The target is the ribonuclease VapC from Alphaproteobacteria.

Target sequence: MTIAVDASAIVAILLNEPEKNAFTLTLSASERLIMSPVGYWEAAIRIRQLHGDAGILRLDRLIAALDIAIMPASETTARLAAGAEAQFGKRTPAKLNLGDCFAYALAKESDAPLLFKGDDFGQTDLIPALPA

Starting binder sequence: MTSKEIVEEYAKEMTKADEADSLEEKVKVAEKYGKKAEKLMSESELADRAFRLIKFQKEFFPELKEIRRARLREENQ

All structures and binding changes here are computed, and none is confirmed by measurement.

The first mutant changes Tyr10 to Ile in the binder's first helix, where the tyrosine rests against target Thr24. Once this edit is in the sequence, predicted affinity is far lower. No reliable bound arrangement emerges, perhaps because a short, branched side chain cannot fill the ring's space.

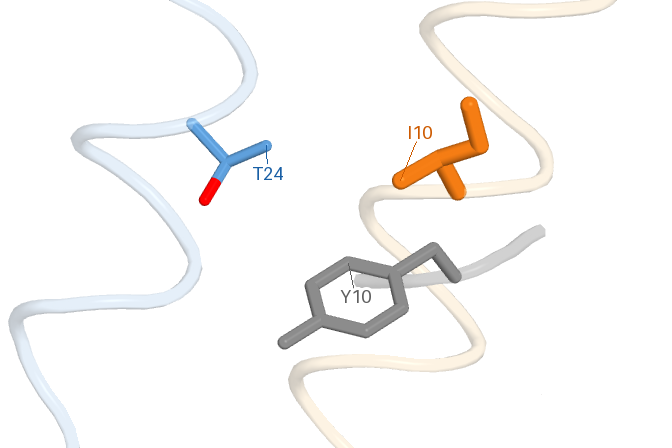
Tyr10 to Ile near target Thr24, overlaid on the parent's pose, with the old side chain gray, the new one orange and target residues blue. Dashes in these pictures mark polar contacts in a single prediction; the text goes by what most predictions agree on, which may be fewer bonds.

Two edits come together in the binder's third helix: Arg52 to Trp and Phe61 to Ala. The arginine touches target Ala65, and the phenylalanine meets target Asn16 and Lys20. I'd call the pair a heavy loser for predicted binding. The complex becomes uncertain, and either edit could be responsible.

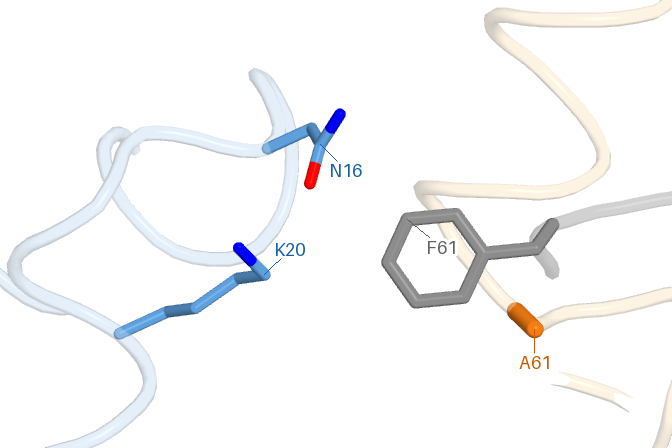
Phe61 to Ala, overlaid on the parent's pose, with target Asn16 and Lys20.

The next mutant combines Arg49 to Met with Ile54 to Met, also in the third helix. Arg49 lies against target Leu27 and Leu33, hydrogen-bonds to the target backbone at Glu31 and Leu66, and forms a salt bridge with target Asp67. Ile54 touches target Thr24. Set against the parent sequence, this mutant is predicted to bind much more weakly. Its placement is unresolved. Methionine cannot reproduce arginine's polar bonds, a plausible cause, though both edits may contribute.

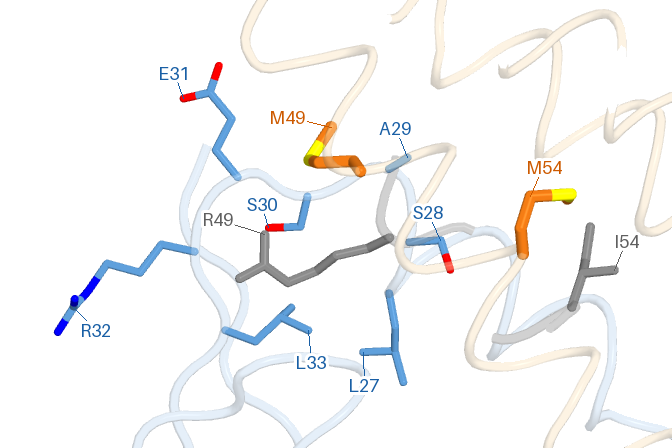
Arg49 to Met and Ile54 to Met, with target Leu27 through Leu33.

Gln57 to Glu alters a third-helix residue that only grazes target Ile13 and Lys20. The edit pushes predicted binding upward and joins the parent sequence. Glu57 forms a salt bridge with target Lys20, so the gain probably comes from adding a complementary charge at almost the same size. Some first-helix contacts drop away, including binder Tyr10 on target Thr24, which suggests that this contact alone does not explain the Ile10 result.

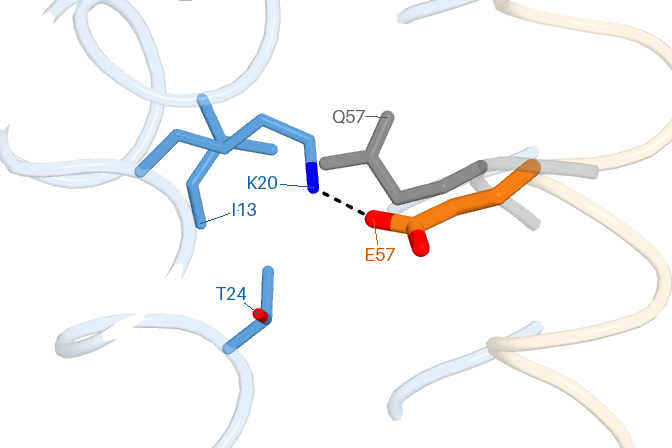
Gln57 to Glu, with target Ile13, Lys20 and Thr24.

Glu57 to Leu puts a hydrophobic side chain in place of that partner for target Lys20. It would seem to leave modelled affinity far lower. The binder has no dependable placement, and the likely cost is a nonpolar group where the lysine had an opposite charge.

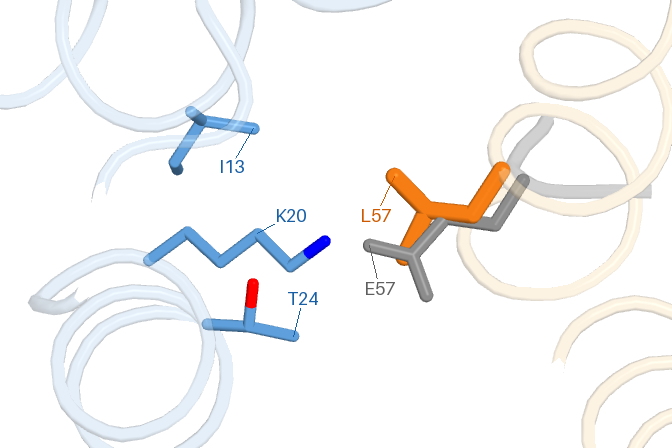
Glu57 to Leu, with target Ile13, Lys20 and Thr24.

Arg49 to Phe is paired with Ile67 to Asp. In the current parent sequence, Arg49 hydrogen-bonds to the target backbone at Ser30, Glu31 and Leu66, while Ile67, late in the third helix, touches target His51. With both edits in, expected affinity is much lower. No clear complex emerges. Losing hydrogen-bond donors and charging a hydrophobic contact could each hurt.

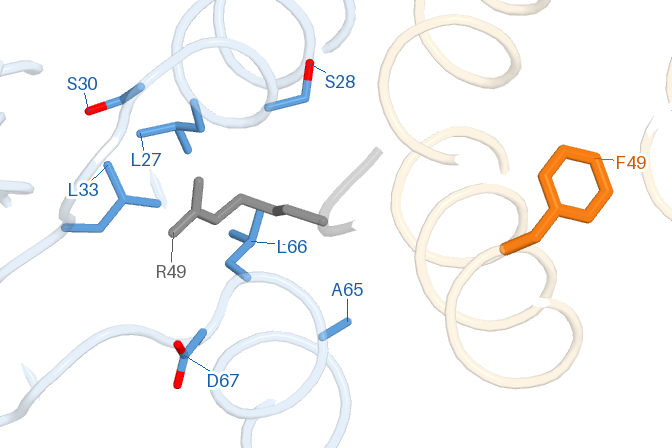
Arg49 to Phe, overlaid on the parent's pose, near target Ser30, Leu33, Leu66 and Asp67.

Glu63 to Val replaces a third-helix acid that forms salt bridges with target Arg58 and Arg61. I'd call this edit a loser for predicted binding. Valine only brushes target Arg58, and the loss of charge pairing is the probable reason.

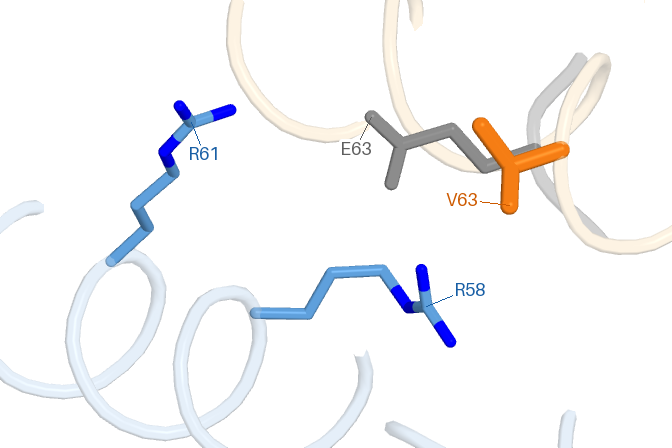
Glu63 to Val, with target Arg58 and Arg61.

Arg52 to Phe changes a residue that now both touches target Ala65 and hydrogen-bonds to its backbone. Compared with the parent sequence, the mutant is computed to bind far more weakly. Its contacts cannot be trusted, but a phenyl ring has no donor for that backbone bond, which may explain the drop.

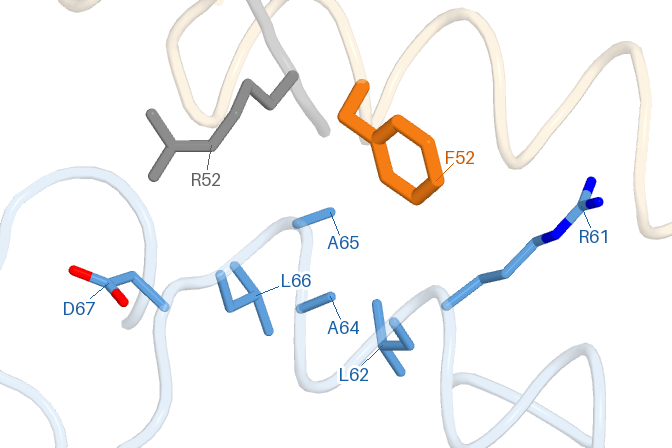
Arg52 to Phe, with target Arg61, Leu62 and Ala64 through Asp67.

Glu57 to Gly removes the side chain that pairs with target Lys20. Basically, this pushes predicted binding downward, though less sharply than leucine does. The bound geometry is uncertain. Both results fit a need for the salt bridge, and glycine may also loosen the helix.

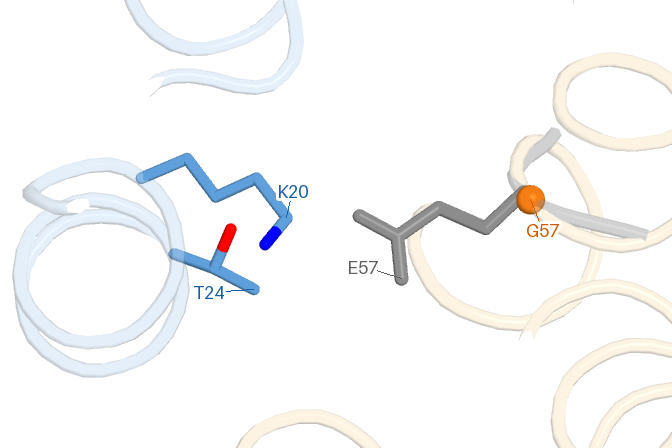
Glu57 to Gly, with target Lys20 and Thr24.

Arg52 to Leu puts an aliphatic group at the contact with target Ala65. It appears to leave predicted affinity far lower, with no settled binding mode. Since leucine fares as poorly as phenylalanine, the missing polar group is a likelier cause than aromatic bulk.

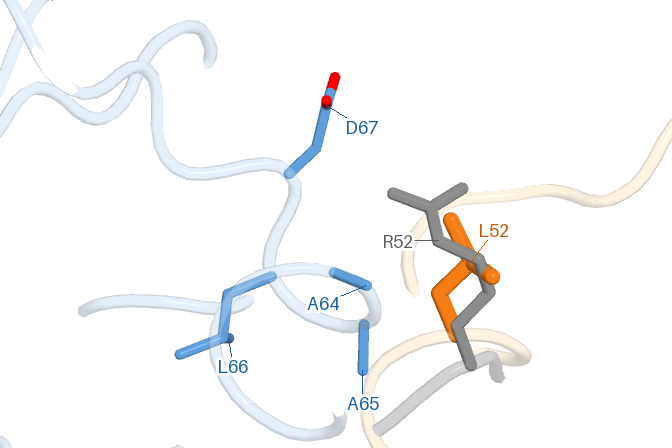
Arg52 to Leu, overlaid on the parent's pose, with target Ala64 through Asp67.

Arg49 to Ile is a single edit at the residue that bonds to the target backbone and lies against target Ser28, Leu33 and Leu66. Once it is in, computed affinity is much lower. No convincing complex forms. This isolates position 49 and suggests that hydrophobic packing cannot replace arginine's reach and hydrogen bonds, in keeping with the methionine and phenylalanine double mutants.

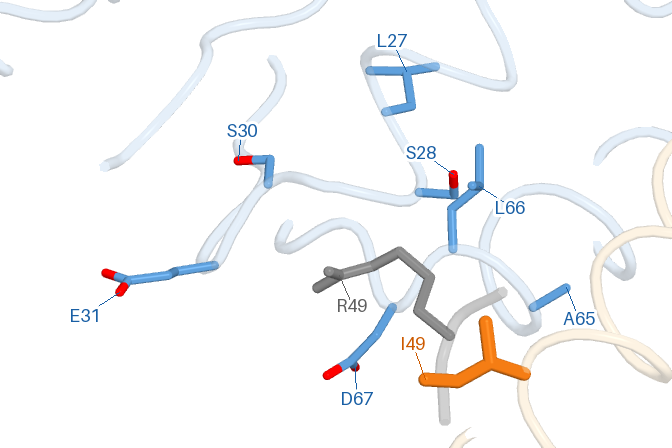
Arg49 to Ile, overlaid on the parent's pose, near target Ser28, Ser30, Glu31 and Leu66.

Arg71 to Met sits toward the end of the third helix, where the arginine hydrogen-bonds to the backbone of target Leu50. I'd count it as a loss for predicted binding. Methionine only skims target Leu50 and His51, and binder Arg49 loses some contacts while the first helix gains others. The cost may come from the missing bond or from this wider shift.

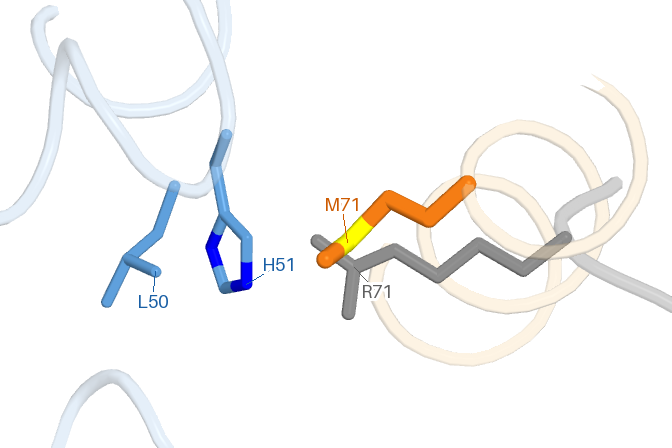
Arg71 to Met, with target Leu50 and His51.

Leu53 to Ile and Phe56 to Asp change the middle of the third helix's binding face. Leu53 contacts target Thr24 and Leu66, and Phe56 lies on target Arg61 and Leu62. Relative to the parent sequence, the mutant is expected to bind far more weakly. Its position on the target is unclear. Aspartate may suit the neighboring target leucine poorly, and isoleucine may fit differently, but the effects cannot be separated.

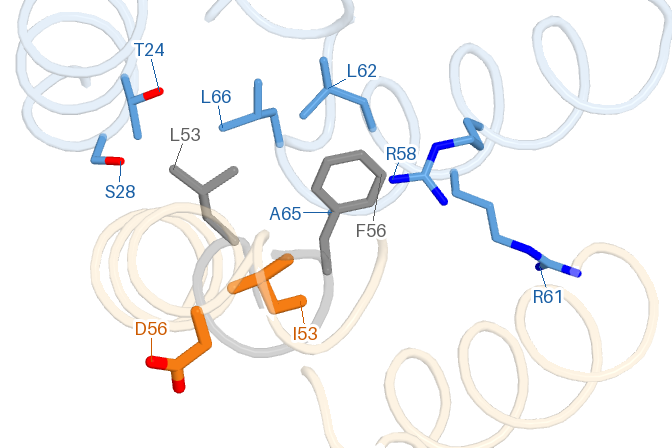
Leu53 to Ile and Phe56 to Asp, near target Thr24, Arg61, Leu62 and Leu66.

Ser42 to Gly, in a binder loop, comes with Lys65 to Phe in the third helix. Neither old residue touches the target consistently. Together the edits push predicted binding sharply upward, and both enter the parent sequence. Gly42 still makes no steady contact, and Phe65 only grazes target Asn16. The first helix gains packing on target Leu25 and Ser28, while some contacts elsewhere disappear. These changes do not explain so large a gain, and neither edit can take the credit alone.

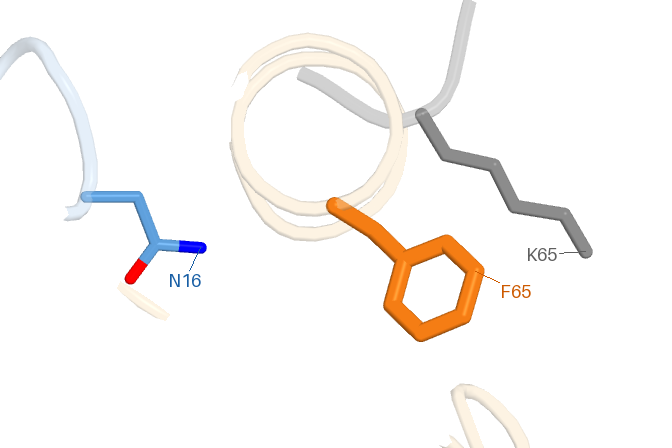
Lys65 to Phe, with target Asn16.

Val7 to Met lengthens a first-helix residue that touches target Leu25 and Ser28. It would seem to leave modelled affinity higher, and it is carried forward. Met7 keeps only the contact with Ser28. Among other shifts, binder Arg49 gains a bond to the backbone of target Leu27 and binder Leu53 meets target Leu66, so the benefit may lie in how the whole binder seats.

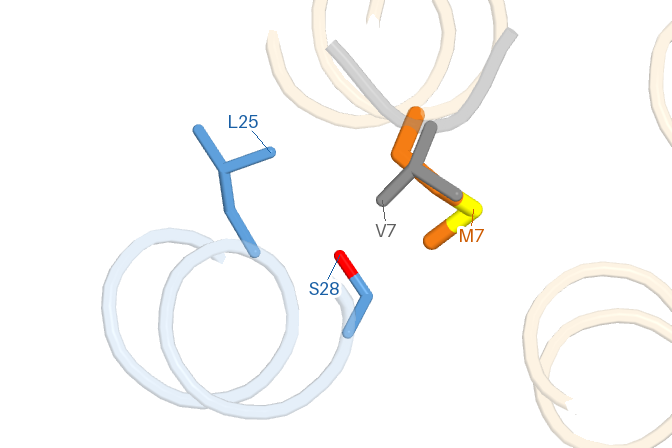
Val7 to Met, with target Leu25 and Ser28.

Lys26 to Ala shortens a second-helix residue that lightly touches target Asn16. With this edit in place, predicted affinity is higher, and it is kept. Ala26 has no regular target contact. Binder Leu64 gains packing on target Leu14 and a backbone hydrogen bond to target Asn16, while binder Glu63 and Arg71 lose their bonds to target Arg61 and Leu50, respectively. The effect is probably indirect, perhaps through helix stability or extra room near target Asn16.

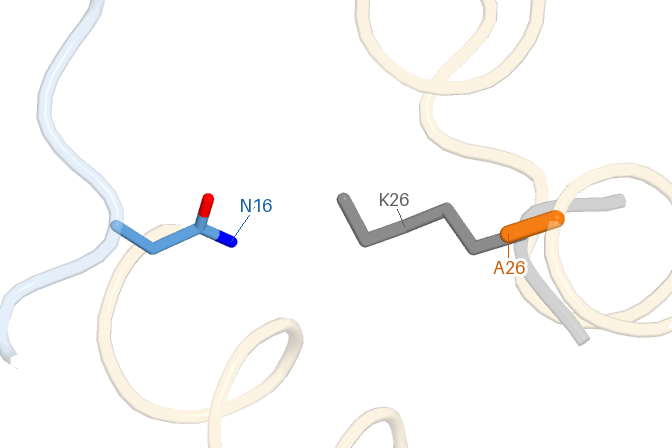
Lys26 to Ala, with target Asn16.

The best design overall carries Val7 to Met, Lys26 to Ala, Ser42 to Gly, Gln57 to Glu and Lys65 to Phe. It is predicted to bind far better than the start, with a confidently modelled interface.

Final sequence: MTSKEIMEEYAKEMTKADEADSLEEAVKVAEKYGKKAEKLMGESELADRAFRLIKFEKEFFPELFEIRRARLREENQ

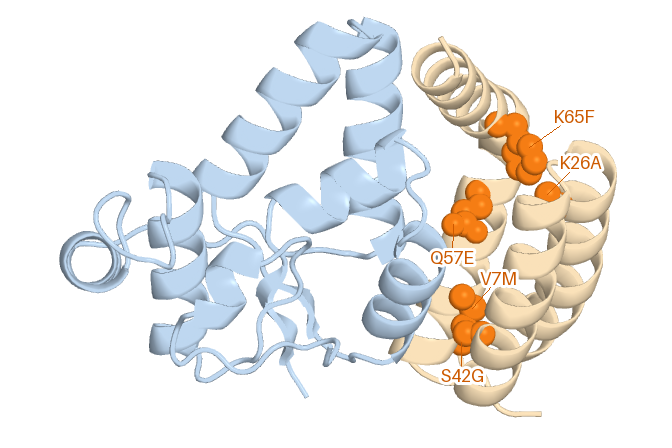
The whole final complex, with the target pale blue, the binder pale orange and side chains that differ from the start as orange spheres.

The predictions favor a binder whose third helix carries most of the interface. They most clearly favor arginines at binder positions 49 and 52, which bond to the target backbone around Ser30, Ala65 and Leu66, and glutamate at 57 opposite target Lys20. Binder Glu63 and Arg71 are also preferred over the nonpolar replacements tried. Binder Leu53, Phe56, Phe60, Leu64 and Ile67 supply hydrophobic packing, although none is tested alone.

In the binder's first helix, the predictions favor methionine at 7, against target Ser28, and tyrosine over isoleucine at 10. Away from the main contacts, they favor binder Ala26, and Gly42 together with Phe65. Above all, they advise against trading the charged side chains at 49, 52 and 57 for hydrophobic ones.